# Fitting a helical minibinder to a Nocardia fibronectin type-III domain

How does a helix grip a surface where oily and charged groups sit side by side? The site on this fibronectin type-III domain-containing protein from Nocardia mixes aromatic rings, aliphatic side chains and acids across its strands and loops. Covering nonpolar groups generally helps, but polar groups that lose their water need new partners.

The target sequence: MSCRAGLGGTAALRVAIEFSAAAPRSLVVSWSPDTVSGAHCKKLEYARIFLVALGTEPQRIYLDIVDRHPATSLQLSEALTAGEYAIEIDAYGSASWGDGRLDARGRSTSFTVV

The starting 68-residue minibinder: NPPPPNPAERRRLRAMRRYVRRRMRLVARLYMANRRSKNPDPEFHQALISTYERLMARLAALEAALAQ

Predicted complex (target, then binder):
Amino acid sequence: MSCRAGLGGTAALRVAIEFSAAAPRSLVVSWSPDTVSGAHCKKLEYARIFLVALGTEPQRIYLDIVDRHPATSLQLSEALTAGEYAIEIDAYGSASWGDGRLDARGRSTSFTVV
Amino acid sequence: NPPPPNPAERRRLRAMRRYVRRRMRLVARLYMANRRSKNPDPEFHQALISTYERLMARLAALEAALAQ
Repeated sequence: MSCRAGLGGTAALRVAIEFSAAAPRSLVVSWSPDTVSGAHCKKLEYARIFLVALGTEPQRIYLDIVDRHPATSLQLSEALTAGEYAIEIDAYGSASWGDGRLDARGRSTSFTVV
Repeated sequence: NPPPPNPAERRRLRAMRRYVRRRMRLVARLYMANRRSKNPDPEFHQALISTYERLMARLAALEAALAQ
């Protein structure tokens, strides 16, 4: 089995979120490759995490940069406007250190901020 | 003053310090790579600075806790 997230393409990520029951703007996000599991997949070295505002004028809001561990806690700003959002992960392997090439990307299901 | 951390808490604090230091090295590498890029991204530049500042503050708190 081999991964096709190679030289010309951006691989898909599965992105899962889980909100805290006690703190509605606190969540854990995790991600994994959305491909056939295989011993030859490149390791992802770091990720950029964005909040995406959905609607007629979509925008991406930077949240964090994390290393290869594929999960993190997030705290959404209290100033965030009510609306529909999703978490987007841009992930990079070691070959992307100097050129900024995106190796994998995924987006969570949408959620409502009130 | 809070009591000094017990041995289990010290192990957790040291592990967190290692993690924060690893993230700081990553952010520093990305900062230098973005500066040297043919098309530096100014939004990414600002994100890297703000992230590094938060990590520096976290590291200082961890080092203070471990020094007790």

Every structure and change in binding described here is predicted, not measured.

Two binder helices form the interface. On helix 1, R22 and R23 pair with target D67 and D64, while L26 and L30 lie against target Y46 and W97. On helix 2, F44, A47, L48 and T51 gather around target Y62 and I65, and R54 pairs with target D64. Each round alters the best design so far, called the template.

## Round 1: R23Y and A47E

R23Y with A47E is evaluated for its effect on binding, and the prediction is strongly unfavorable. In the template, R23 makes a salt bridge to target D64 and a hydrogen bond to the backbone of target I65, while A47 rests on target Y62.

The variant cannot be placed reliably, so its contacts are unknown. A bulky ring at a polar site or a charge against an aromatic face could be responsible. Neither change is kept.

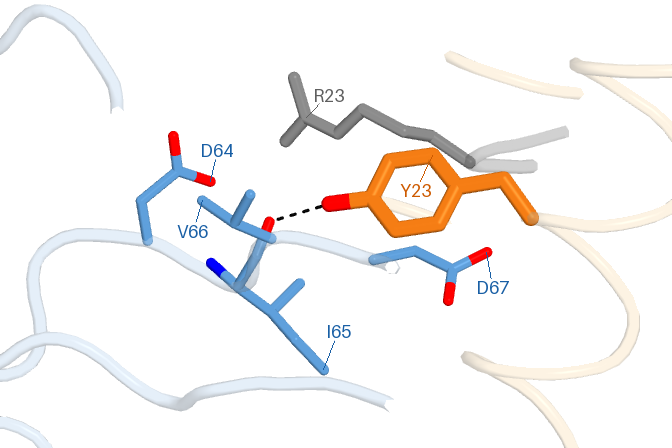
R23Y near target D64, I65, V66 and D67, with the old side chain gray, the new one orange and target residues blue. Dashes in these pictures mark polar contacts in a single prediction; the discussion ignores those that don't recur across predictions.

## Round 2: R23N and R36K

Applied to this binder, R23N with R36K is predicted to benefit binding. N23 gives up the salt bridge but hydrogen-bonds to the backbone of target I65 and D67 and touches target V66. On helix 2, F44 gains contact with target Y62 as T51 loses its hydrogen bond there.

Binder position 36 has no lasting contact either way. A short amide suited to the strand's backbone is therefore the likelier explanation, though it is not tested alone. Both changes enter the template.

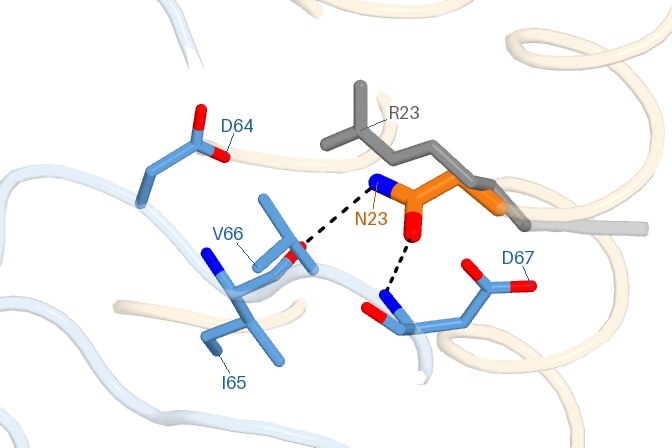
R23N beside target D64, I65, V66 and D67.

## Round 3: L48I

L48I against the template: the predicted advantage goes to the template, which stays. On helix 2, L48 sits against target I65, whereas isoleucine, branching closer to the backbone, only grazes it.

Binder N23 also loses its bond to the target I65 backbone, and F44 leaves target Y62, although T51 regains its bond there. Looser packing around target I65 may explain the setback.

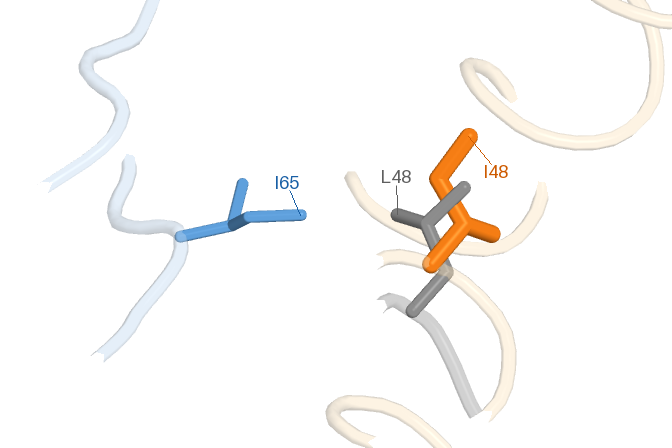
L48I next to target I65.

## Round 4: L48I and T51I

Following L48I and T51I together, modelled binding is enhanced. Binder I48 still hardly reaches target I65, but one helical turn along, I51 settles against target D64 and I65, which threonine only brushes.

Because L48I alone loses ground, the gain belongs to T51I. Replacing a hydroxyl with more hydrocarbon probably covers this part of the strand better. Both changes are carried forward.

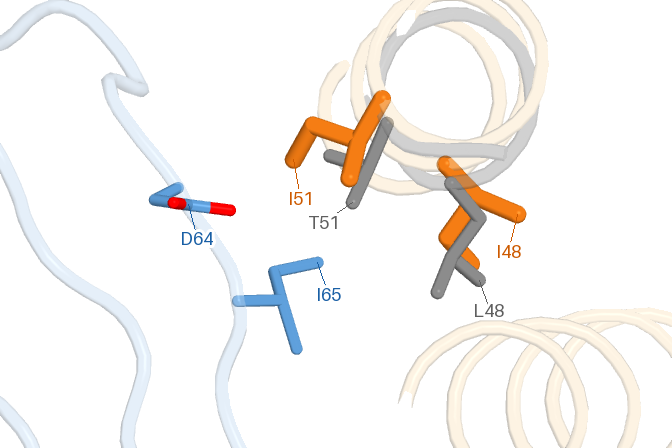
T51I and L48I with target D64 and I65.

## Round 5: F44Y and I48L

After F44Y and I48L, the expected affinity is about the same. Binder Y44 keeps the ring's contacts with target R48, Y62 and I65 and adds hydrogen bonds to target R48 and D99. L48 restores packing against target I65.

Meanwhile, binder R29 loses a salt bridge to target E45, and L30 loses contact with target A95. Gains on one helix may offset losses on the other. The template is unchanged.

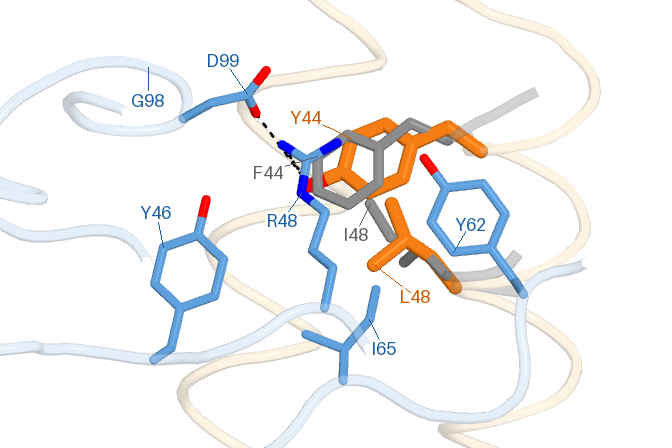
F44Y and I48L among target Y46, R48, Y62, I65 and D99.

## Round 6: N23R and I51T

When N23R and I51T are assessed for binding, the computed call is unfavorable. Both restore starting residues. R23 recovers its salt bridge to target D64 but lacks asparagine's bond to the target D67 backbone. T51 trades packing against target D64 and I65 for a hydrogen bond to target Y62, from which binder F44 withdraws.

The recovered polar contacts apparently do not repay what is lost, so N23 and I51 stay.

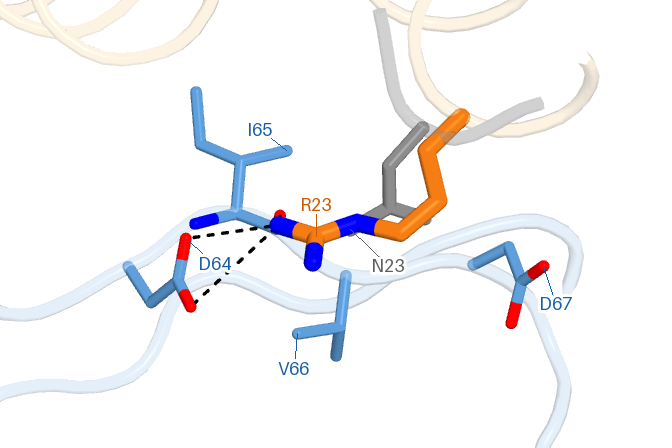
N23R alongside target D64, I65, V66 and D67.

## Round 7: F44I and I51N

Together, F44I and I51N are predicted to be highly detrimental to binding. In the template, F44 spans target R48, Y62 and I65, and I51 covers target D64 and I65.

No dependable arrangement emerges for the variant, and it is dropped. Removing a broad ring while making position 51 polar plausibly strips helix 2 of much of its nonpolar grip, but the two effects cannot be separated.

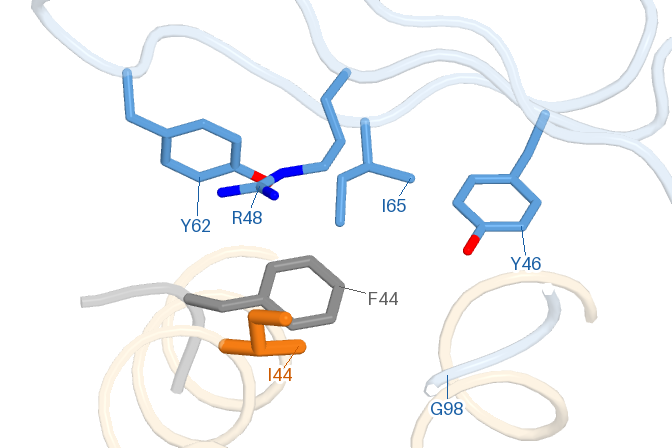
F44I with target Y46, R48, Y62 and I65.

## Round 8: L30D and A33S

L30D with A33S versus the template: predicted binding favors the template. On helix 1, L30 lies against target Y46 and A95, and A33 skims the target loop from A95 to G98.

The variant docks differently. D30 forms a salt bridge with target R48 and a hydrogen bond with target Y62, but also approaches the negative charge of target D99, while S33 holds no lasting contact. Lost nonpolar packing and charge repulsion may outweigh the new bonds. Neither change is adopted.

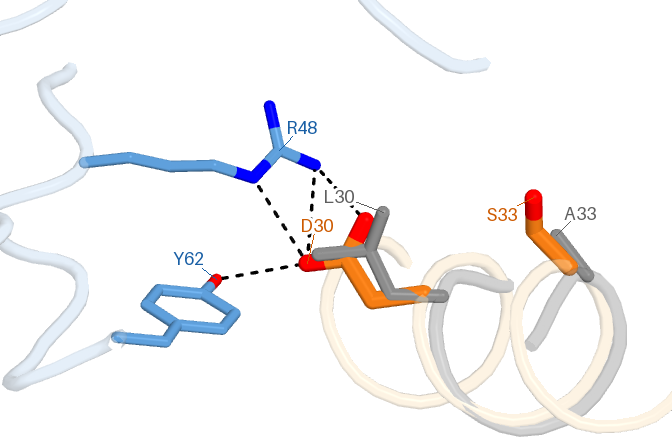
L30D and A33S near target R48 and Y62, with the old binder overlaid on the new pose.

## Round 9: Y19S and N23H

Following Y19S and N23H, computed binding is essentially unaltered. On helix 1, Y19 only brushes target V66, D67, H69 and T72, so serine forfeits little by falling out of reach.

H23 keeps the bond to the target I65 backbone, exchanges the one at target D67 for one to target D64, and touches target V66. Histidine seems able to fill a similar polar role, at least in this pairing. The template stands.

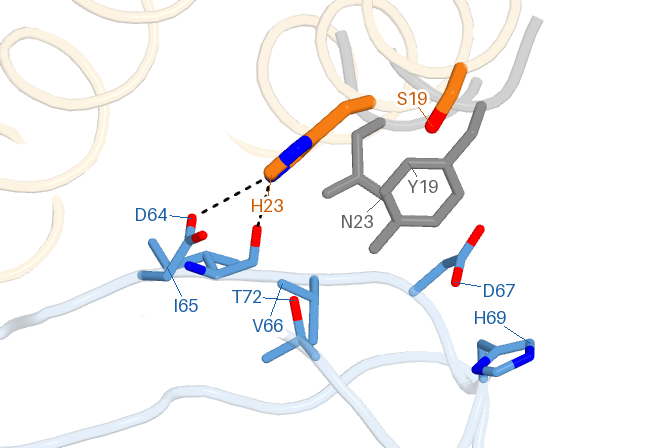
N23H and Y19S near target D64 through D67, H69 and T72.

## Round 10: N6T and I51T

After N6T and I51T, predicted affinity is much lower. Binder position 6 lies in a loop and has no persistent target contact in either form. T51 barely reaches target D64 and I65, and binder N23 loses its bond to the target I65 backbone.

Given round 4, losing the isoleucine is the probable cause, although an effect of N6T cannot be excluded. Both changes are discarded.

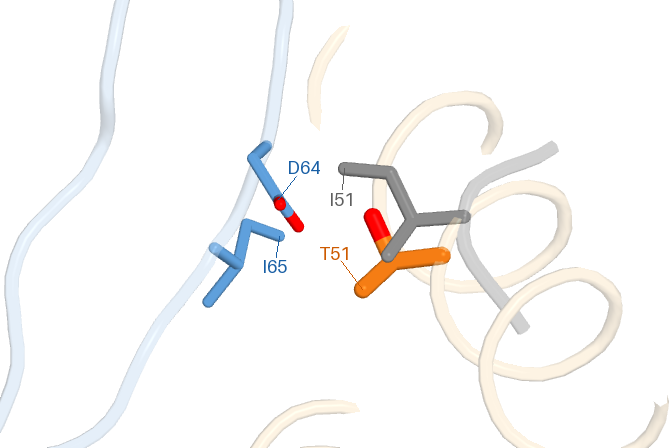
I51T beside target D64 and I65.

## Round 11: Y19F

Y19F is evaluated alone, and the predicted effect on binding is neutral. Without its hydroxyl, the binder's ring rests against target H69 instead of making several glancing contacts.

Together with round 9, this suggests that position 19 contributes little to the grip. The template retains tyrosine.

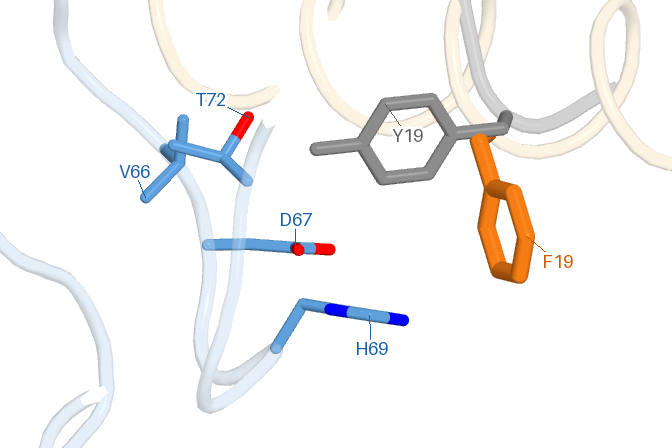
Y19F with target V66, D67, H69 and T72.

## Round 12: N23M and E43Y

In this binder, N23M with E43Y is expected to harm binding severely. N23 bonds to the backbone of target I65 and D67 in the template, while E43 on helix 2 lightly touches target Y62.

The variant has no trustworthy docked structure. Methionine cannot reproduce the amide's hydrogen bonds, which offers one explanation, but the added ring at position 43 could also interfere. Neither change goes forward.

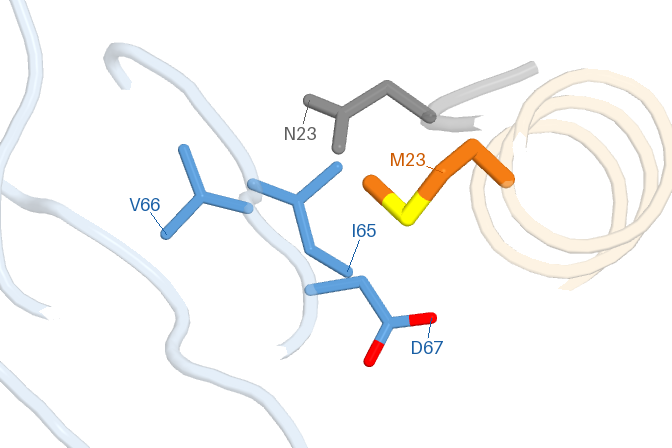
N23M near target I65, V66 and D67.

## Round 13: Y19W and L30Y

Y19W with L30Y against the template: the template has a large advantage in modelled binding and is retained. Both changes enlarge helix 1 side chains, one at the lightly engaged position 19 and one where L30 meets target Y46 and A95.

Crowding is a reasonable guess, but the variant's placement is too uncertain for contacts to explain the result.

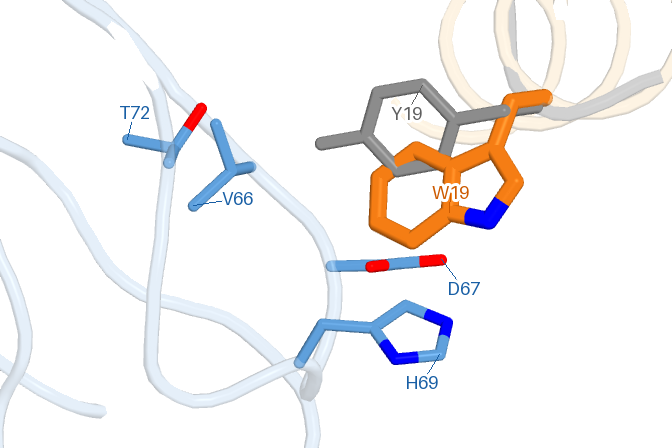
Y19W near target V66, D67, H69 and T72, with the variant overlaid on the earlier design's pose.

## Round 14: R22M and R29Y

Following R22M and R29Y, predicted binding is sharply reduced. The template's R22 and R29 form salt bridges with target D67 and E45, respectively. M22 merely grazes target D67 and R68. Y29 lies against target A95 and S96 and bonds to the latter's backbone, while binder L30 loses contact with target A95.

The new contacts seem a poor exchange for two charge pairs, though the cost of each change is unknown. Both arginines stay.

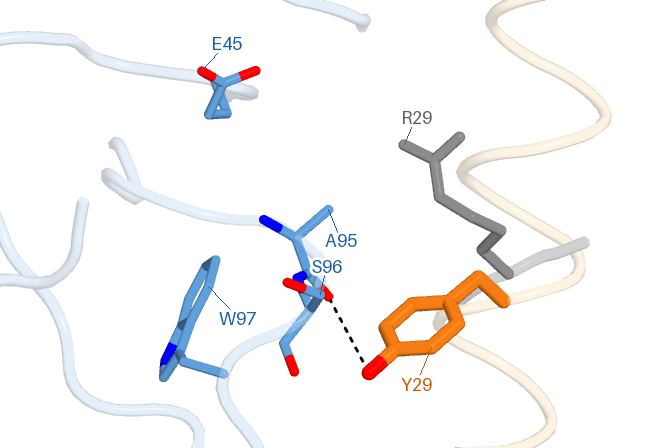
R29Y among target E45, A95, S96 and W97.

## Round 15: V27L

After V27L, the computed affinity is higher. On helix 1, valine scarcely reaches target I65, whereas leucine, one carbon longer, nestles against it.

Binder N23 loses its bond to the target I65 backbone, but fuller burial of that residue's nonpolar side chain appears to more than compensate. V27L joins the template.

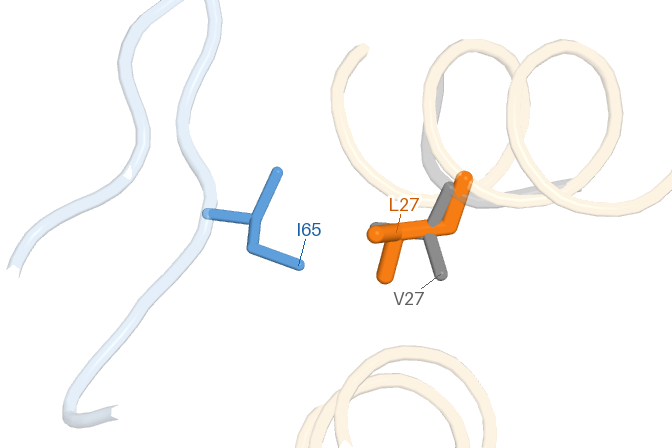
V27L next to target I65.

## Round 16: R18D

R18D is assessed for binding, and the prediction is neutral. Neither side chain at this helix 1 position engages the target consistently, which may be why reversing the charge is tolerated.

Elsewhere, binder S37 gains a hydrogen bond to target D99, R22 loses one to target H69, and A33 loses contact with target W97. The change is not kept.

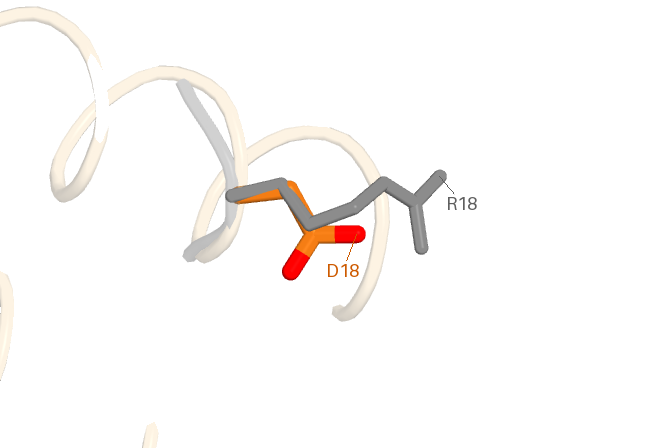
R18D, with no target residue close enough to show.

## The final design

The best design is the template from round 15, carrying R23N, V27L, R36K, L48I and T51I. It is predicted to bind far better than the starting design, and its interface is modelled with confidence.

Its sequence: NPPPPNPAERRRLRAMRRYVRRNMRLLARLYMANRKSKNPDPEFHQAIISIYERLMARLAALEAALAQ

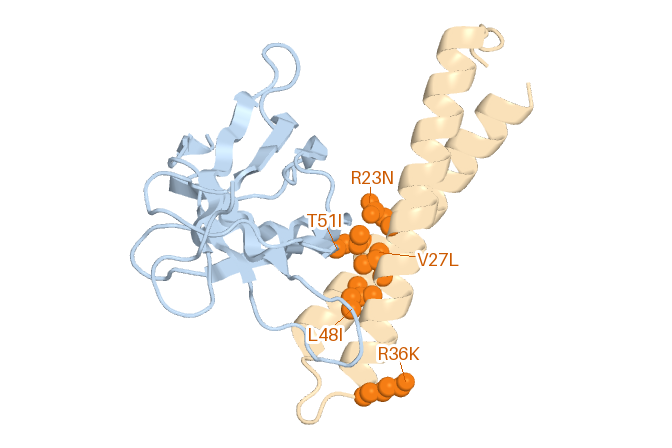
The final complex, with the target pale blue, the binder pale orange and side chains that differ from the start as orange spheres.

## What this target wants from a binder

The predictions favor nonpolar cover for target I65 from both helices, supplied by binder L27, F44 and I51. Leucine at 27 and isoleucine at 51 have the clearest individual support. An aromatic ring suits position 44, where it also reaches target R48 and Y62. Binder I48 is best seen as a passenger, since it is unfavorable when introduced alone.

Around this center, binder L26 and L30 cover target Y46, A33 meets target W97, and E43 and A47 rest on target Y62. The favored polar contacts come from a compact hydrogen-bonding residue at binder position 23, asparagine or possibly histidine, facing the target backbone. Binder R22, R29 and R54 complement target D67, E45 and D64, respectively, although R54 is never varied.

The predictions argue against polar residues at binder position 51. With less certainty, because the changes come in pairs, they also disfavor large hydrophobic residues at 23, an acid or a bulky ring at 30, and removing the arginines at 22 and 29. Extra hydrogen bonds or salt bridges do not reliably improve modelled binding, especially when they come at the expense of close nonpolar packing.